# Minibinder edits against an Rrf2 family regulator

The target is an Rrf2 family transcriptional regulator from Rhodobacterales.

Target sequence: MRLTEFTDYALRILIFAASKDGKNVTIEEAAAVYGISAPHLKKVVRTLTREGFLEAKRGRSGGFRLARPSETINLGSVIRATESDFALVECFRADNKCLITRSCRLPRIFDSAIEAMLEVFDRYSLSDIVVDGSDFPIP

Starting binder: SEEEEEKEAEEKRREALEEFEEIMKKAVEAVKEESGGGNGNVEEMIEEFLRFYFRMRFIVNIIFALAERRRRRR

Predicted structure:
């Protein structure tokens, strides 16, 4: 799965779940709406559930729904969660190059810039991109 | 109105992209100034940062394209 593809699918899943006003939806329904493979969405749903954005319904009927209201779901938090599975960002934070070079000034400049960019998304909630819940799919 | 909402969404997208570009330029300039010029390790760090920068731009476009397409489907 390509890095930007995972985040794209995550946002679409969250928008779809938000449009259902707290009702459970299935991966098959979301896959049909967006024309995306069910295996790819299954991995995305697993990540979003682990991070607390979705909650899974137990049992054979399965499904998922938003874990909390869309206005409480911060887009910066979503992106940090979905990019952390495939993120190059960790190479600046966990890279031993700083220890080898004796200097952390250069990686810290980029670390600060990365955080500043992510903070732009912190100004928006999922509700800011779910304008009307009556019509799906989104082409 | 829908026109006002569309203009607000486009303005937010433009502002976010401009903000990202400013952050990127300042960071690259600061790294180049701090390092005294490029070497292999510094250039590699810049390249990895630029990959992240372009990913963030792509995500902004996804977010606002989804919002815009929703409003234009009427």
């Amino acid at each position: 799965m390509r890095l930007t593809e995972f985040t794209d699918y995550a946002l679409r899943i969250l928008i779809f779940a938000a449009s259902k006003d707290g009702k459970n939806v299935t991966i098959e329904e979301a896959a049909a709406v967006y024309g995306i493979s069910a295996p790819h969405l299954k991995k995305v749903v697993r990540t979003l559930t682990r991070e607390g954005f979705l909650e899974a319904k137990r049992g054979r009927s399965g499904g998922f729904r938003l874990a909390r209201p869309s206005e409480t779901i911060n887009l910066g938090s979503v992106i940090r969660a979905t990019e952390s599975d495939f993120a190059l960002v960790e190479c600046f934070r966990a890279d031993n190059k700083c220890l080898i070079t004796r200097s952390c000034r250069l990686p810290r400049i980029f670390d600060s810039a990365i955080e500043a960019m992510l903070e732009v998304f912190d100004r928006y909630s999922l509700s800011d991109i779910v304008v009307d819940g009556s019509d799906f799919p989104i082409p | 109105s829908e026109e006002e909402e569309e203009k607000e969404a486009e303005e937010k997208r433009r502002e976010a992209l401009e903000e990202f570009e400013e952050i990127m330029k300042k960071a690259v300039e600061a790294v180049k100034e701090e390092s005294g010029g490029g070497n292999g390790n510094v250039e590699e760090m810049i390249e990895e940062f630029l990959r992240f920068y372009f990913r963030m731009r792509f995500i902004v476009n996804i977010i606002f394209a989804l919002a815009e397409r929703r409003r234009r489907r009427r």

Every structure and outcome here is a computer prediction, with nothing measured in a lab.

## The hydrophobic core and its margins

Would Phe20→Tyr/Leu66→Arg make the binder better? Probably not; it looks far worse. Phe20, on the binder's first helix, lies against target Met117, Val120 and Phe121, while Leu66, on the second, meets target Ile15. The mutant has no reliable pose, perhaps because these greasy surfaces suit neither a hydroxyl nor a charge.

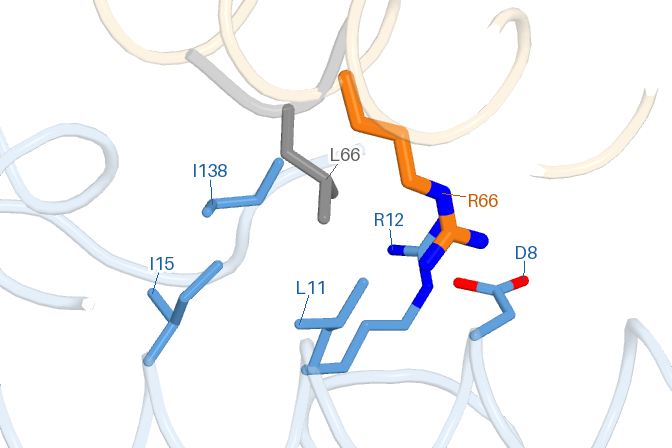
Leu66→Arg overlaid on the earlier pose, old side chain gray and new orange, with target Leu11, Arg12 and Ile15 in blue. Each close-up shows one of several predicted models, with close polar atoms joined by dashes; the discussion ignores those that don't recur across predictions.

Phe49→Tyr/Arg70→Lys: keep or toss? Toss; predicted binding worsens sharply. On the second helix, Phe49 nestles among target Phe92, Phe110, Ala113, Ile114 and Met117, whereas Arg70 only grazes target Val131. The mutant cannot be placed confidently, and burying a hydroxyl is the likelier problem.

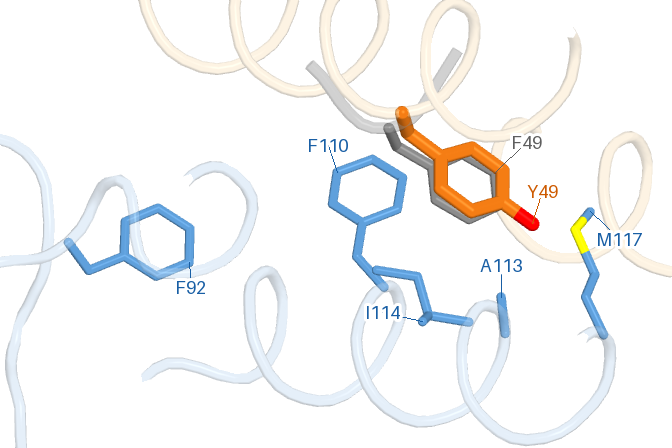
Phe49→Tyr with target Phe92, Phe110, Ile114 and Met117.

What does Val28→Ile/Phe49→Tyr do to complex formation? It is predicted to be strongly disfavoured. Tyr49 retains only target Phe110 and Ile114. Binder position 28 loses its faint touch on target Phe110, and binder Ala27 lets go too. Tyrosine is again the suspect, though never tested alone.

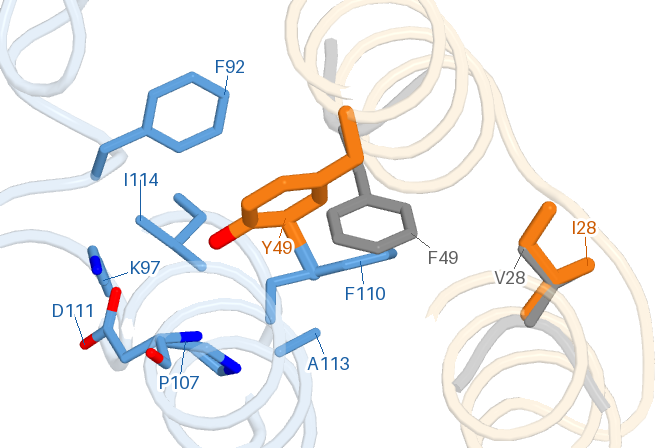
Val28→Ile/Phe49→Tyr with target Phe92, Phe110 and Ile114.

Could you tell me whether Glu19→Tyr/Met45→Leu is likely to hurt the interaction? Yes, it likely hurts badly. Tyr19 still meets target Val120 but cannot form glutamate's salt bridge to target Arg123. The shorter Leu45 holds target Leu106 and Phe110 but misses Pro107. These modest losses hardly explain so large a drop.

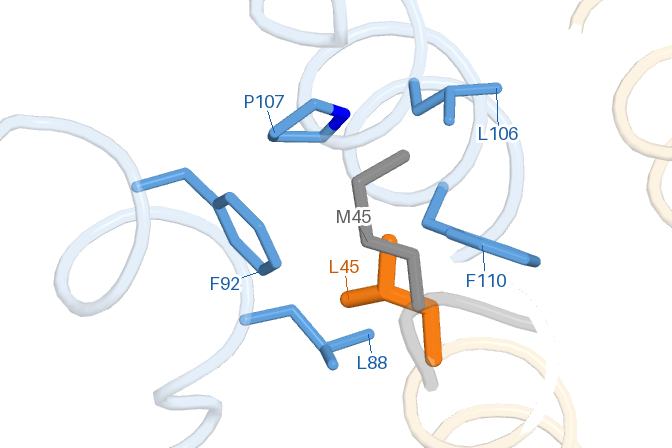
Met45→Leu with target Leu106, Pro107 and Phe110.

Assuming Ala27→Val/Arg69→Ile is introduced, is binding predicted to drop? No, it stays about level. Val27 leans on target Phe110 as alanine does, and Ile69 gives up only a glancing contact with target Ile138 and Pro139. Gains and losses elsewhere may cancel. The starting binder remains the working design.

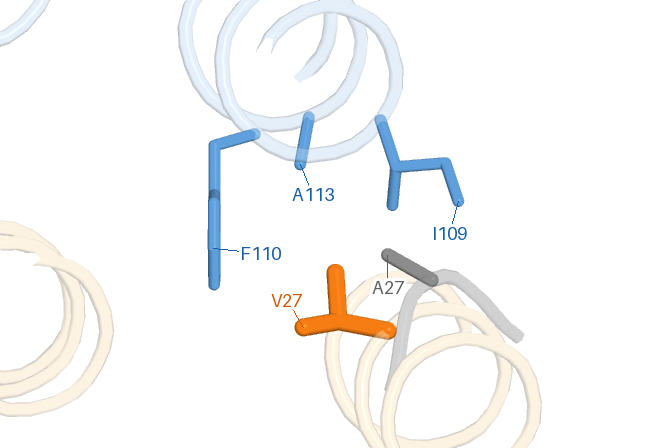
Ala27→Val with target Ile109, Phe110 and Ala113.

## Around target Met117 and Phe92

Would Ala16→Glu/Met56→Ala improve the binder? Probably not; it looks much worse, with no dependable pose. Met56, midway along the second helix, reaches target Glu83 and Met117, so alanine may leave a hollow. Ala16 just brushes target Val120, a nonpolar neighbour with little to offer glutamate.

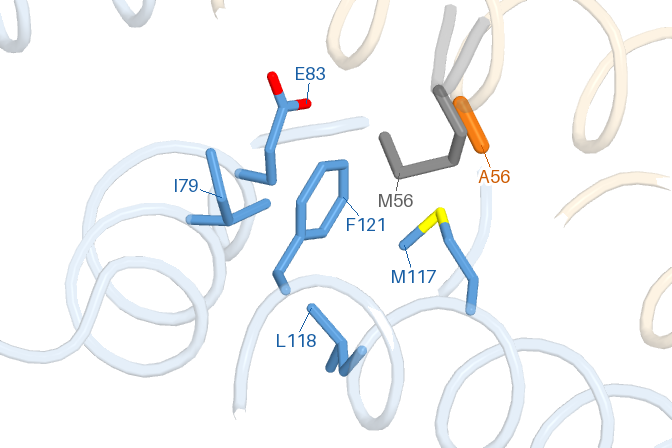
Met56→Ala with target Glu83, Met117 and Phe121.

Should we keep or toss Phe20→Trp/Phe49→Val? Toss; modelled binding falls steeply, and no clear pose emerges. Both original rings flank target Met117. The replacements remain hydrophobic, so shape may matter too: tryptophan could crowd one site, or valine underfill the other.

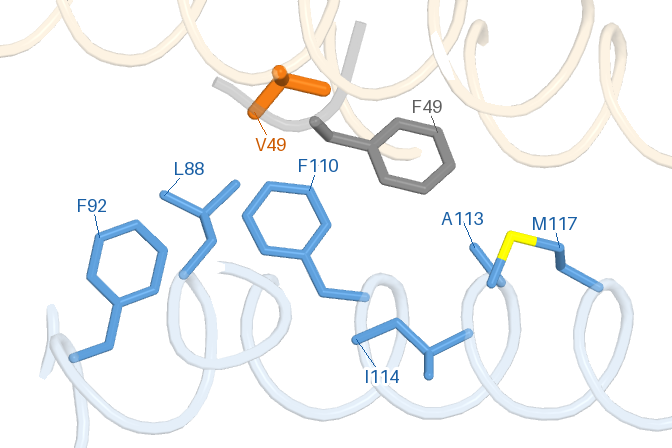
Phe49→Val with target Phe110, Ile114 and Met117.

How does complex formation fare with Phe49→Glu/Arg73→Met? It is predicted to suffer greatly, leaving the pose uncertain. Arg73, near the binder's end, rests on target Asp135, and methionine removes its complementary charge. The greater cost is probably a carboxylate in the oily pocket around target Phe110.

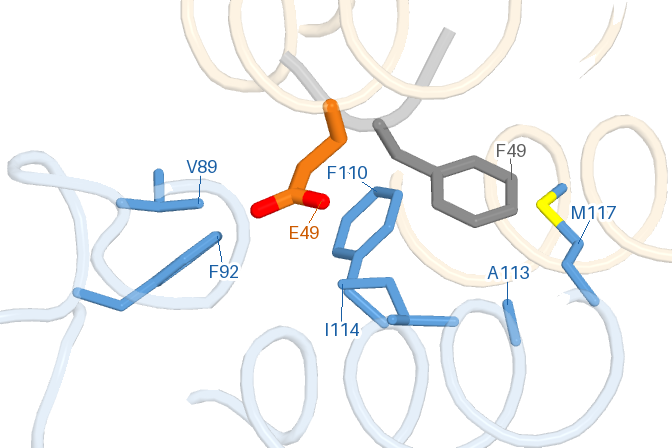
Phe49→Glu with target Phe92, Phe110 and Ile114.

Might I ask whether Glu48→Gln/Phe49→Arg is likely to harm the interaction? Yes, severely, according to the prediction. Both original residues touch target Phe92, and the mutant finds no trustworthy placement. The pocket at binder position 49 seems no more welcoming to positive charge than to negative.

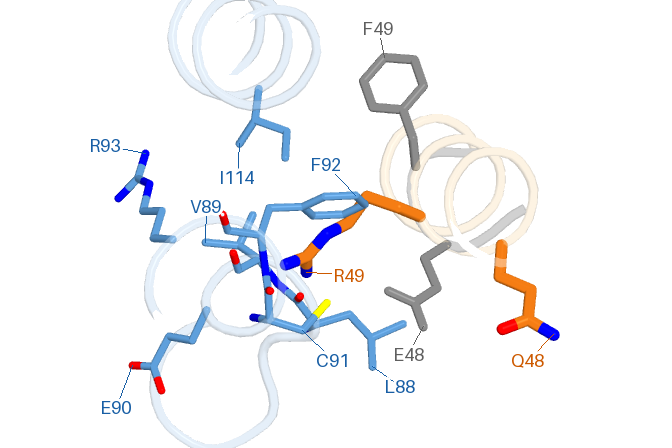
Glu48→Gln/Phe49→Arg overlaid on the earlier pose, with target Leu88, Phe92 and Ile114.

Suppose Lys12→Arg/Glu48→His is introduced: is binding expected to fall? No, it should hold roughly steady. Either basic residue at binder position 12 skims target Tyr124. His48 trades target Phe92 for light contact with Leu88 and Cys91, suggesting that this glutamate is dispensable. The working design stays unchanged.

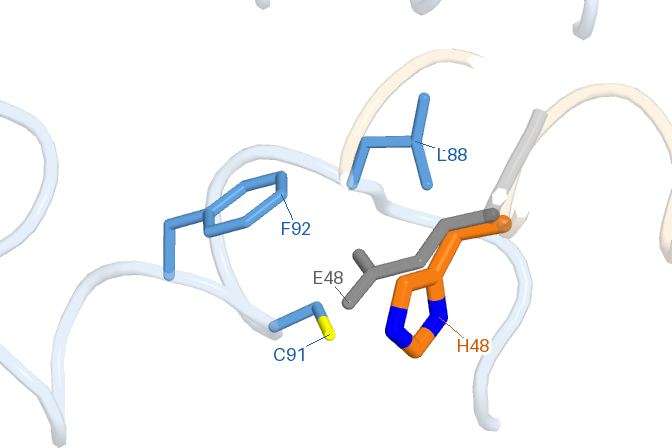
Glu48→His with target Leu88, Cys91 and Phe92.

## Along the binder's second helix

Would Leu66→Ala/Arg73→Thr make a better binder? Probably not; it looks about the same. Ala66 leaves target Ile15 and merely grazes Val131, while Thr73 still meets target Asp135. Binder Lys12 and Glu48 pick up packing on target Tyr124 and Leu88, respectively. Neither long side chain seems essential.

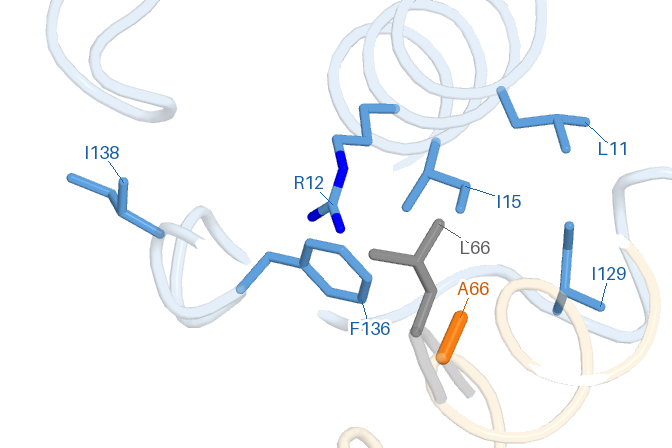
Leu66→Ala with target Leu11, Ile15 and Ile129.

Is Glu19→Asp/Val60→Glu one to keep or toss? Toss; predicted binding is far weaker, without a credible pose. Val60 sits against target Phe121, where a charge would probably lose its water uncompensated. Aspartate may also be too short to preserve Glu19's bridge to target Arg123.

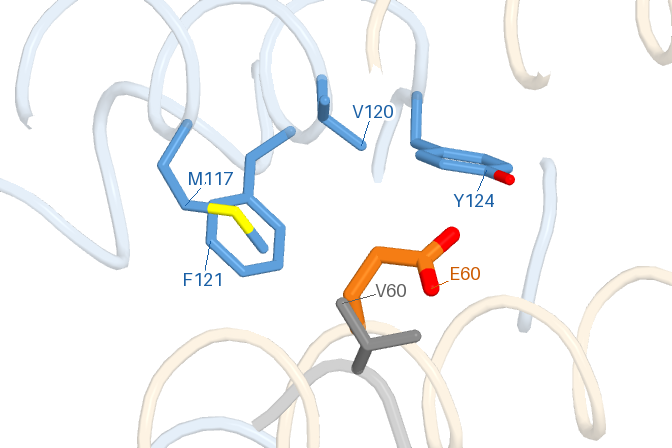
Val60→Glu with target Val120, Phe121 and Tyr124.

What is the outlook for complex formation with Asn41→Phe/Val60→Leu? It is predicted to be favoured. Asn41 has no lasting contact, but Phe41 lies against target Lys97 and Thr101. Leu60 keeps target Phe121 and adds Val120. Amid other shifts, binder Phe52 gains target Phe86. Extra buried nonpolar surface plausibly helps, though neither edit is isolated. This mutant becomes the working design.

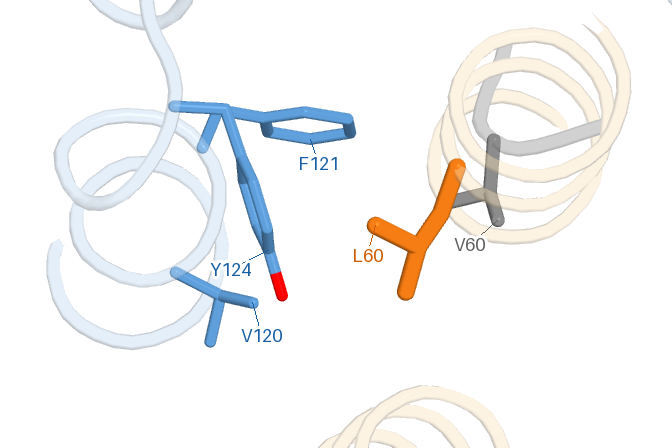
Val60→Leu with target Val120, Phe121 and Tyr124.

With Phe58→Trp/Ile59→Glu added, is binding predicted to drop? Yes, it declines. Trp58 loses phenylalanine's hold on target Arg2 and Leu3. Glu59 keeps target Phe121 but exchanges Leu3 and Ile79 for Thr7, and approaches the target's negative Glu83. Lost packing and repulsion may both contribute, so the edits are discarded.

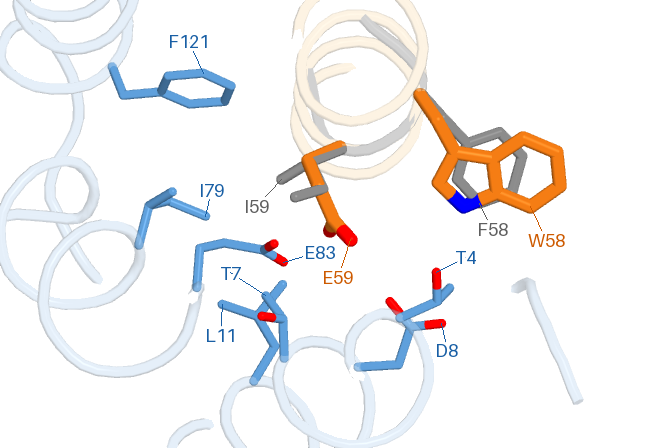
Phe58→Trp/Ile59→Glu with target Thr7, Ile79, Glu83 and Phe121.

## The target's long helix and terminal stretches

Would Glu19→Phe/Ile23→Gln improve on the working design? Probably not; it looks essentially unchanged. On the first helix, Phe19 replaces the bridge to target Arg123 with packing on Ala116 and Val120. Gln23 keeps target Ala116 and Met117 but loses Ala113. The bridge therefore seems replaceable in this setting. Neither edit is retained.

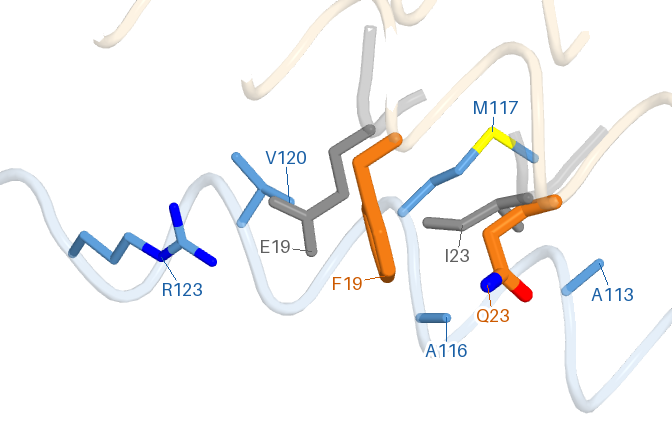
Glu19→Phe/Ile23→Gln with target Ala116, Met117, Val120 and Arg123.

Phe41→Glu/Met56→Glu: worth keeping? No; computed binding worsens drastically, and the pose becomes unreliable. The ring lying on target Lys97 and Thr101 is gone. Met56 now packs against target Ile79, Glu83 and Phe121, so glutamate there would presumably face both nonpolar surroundings and a like charge.

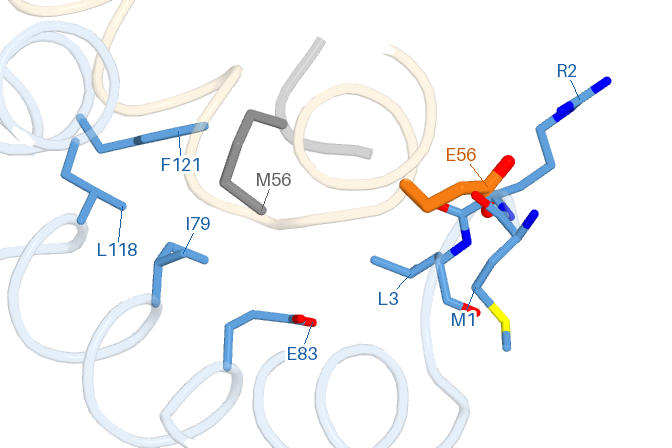
Met56→Glu overlaid on the earlier pose, with target Ile79, Glu83 and Phe121.

How does Ile62→Phe/Ala67→Met affect complex formation? The prediction is that it helps. Ile62 meets only target Pro137, while Phe62 also reaches Leu3, Leu11, Phe136 and Pro139, spanning both ends of the target chain. Ala67 barely reaches target Asp128 and Ile129, whereas Met67 packs against Tyr124 and Asp128. The larger side chains probably fill spare room, and both join the working design.

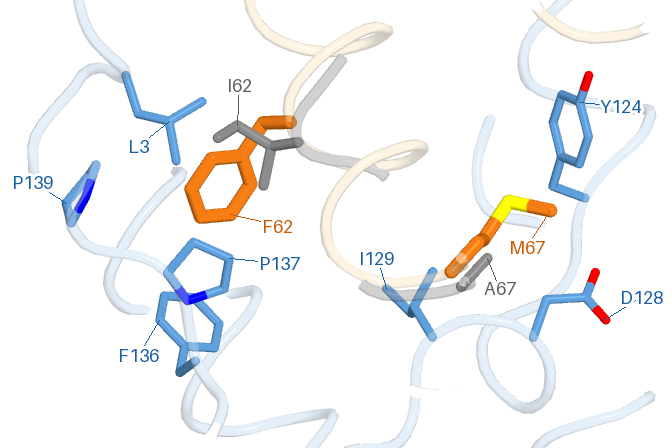
Ile62→Phe/Ala67→Met with target Leu3, Tyr124, Asp128, Phe136 and Pro137.

Could you say whether Phe58→Ile/Arg70→Val is likely to hurt the interaction? No, it probably stays much the same. Ile58 covers target Met1, Arg2 and Leu3 just as phenylalanine does. Val70 keeps target Ile129 but loses Asp128 and arginine's hydrogen bonds to the backbone of Ser127 and Val130. Those exposed bonds may add little, and the working design stands.

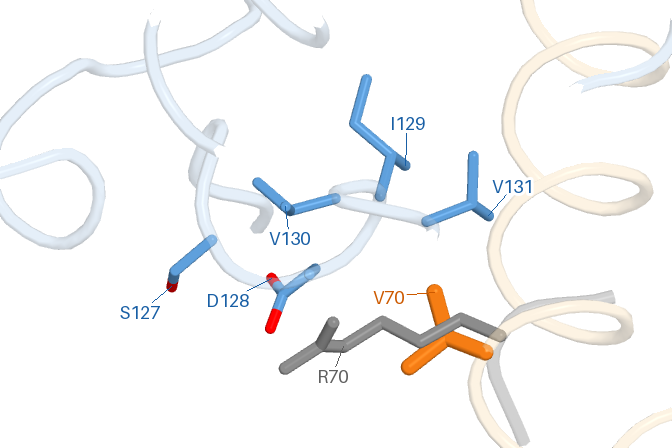
Arg70→Val with target Ser127, Asp128, Ile129 and Val130.

## What the target asks of a binder

The best design carries Asn41→Phe/Val60→Leu/Ile62→Phe/Ala67→Met and is predicted to bind far better than the starting one, with a confidently modelled interface.

Final binder: SEEEEEKEAEEKRREALEEFEEIMKKAVEAVKEESGGGNGFVEEMIEEFLRFYFRMRFILNFIFALMERRRRRR

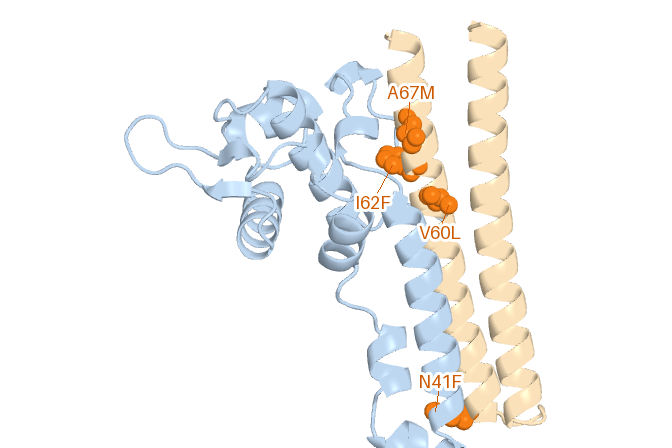
The final complex, target pale blue and binder pale orange, with side chains that differ from the start as orange spheres.

The predictions favour a hydrophobic core against target Phe110, Ile114, Met117 and Phe121, built from binder Phe20, Phe49, Met56, Ile59 and Leu60. Every mutant replacing Phe20, Phe49 or Met56 fares far worse, though always with a second edit present. Around that core, they favour large nonpolar side chains, gained in pairs: Phe41 with Leu60, and Phe62 with Met67.

Binder positions 12, 27, 48, 69 and 70 look more forgiving, and position 58 accepts isoleucine as well as phenylalanine. The modelled design keeps salt bridges from binder Glu19, Glu34, Arg55 and Arg73 to target Arg123, Arg105, Glu83 and Asp135, respectively. The predictions argue against charges at binder positions 49, 56, 59 and 60, especially acids near target Glu83, and against reshaping the two core phenylalanines, even by a hydroxyl.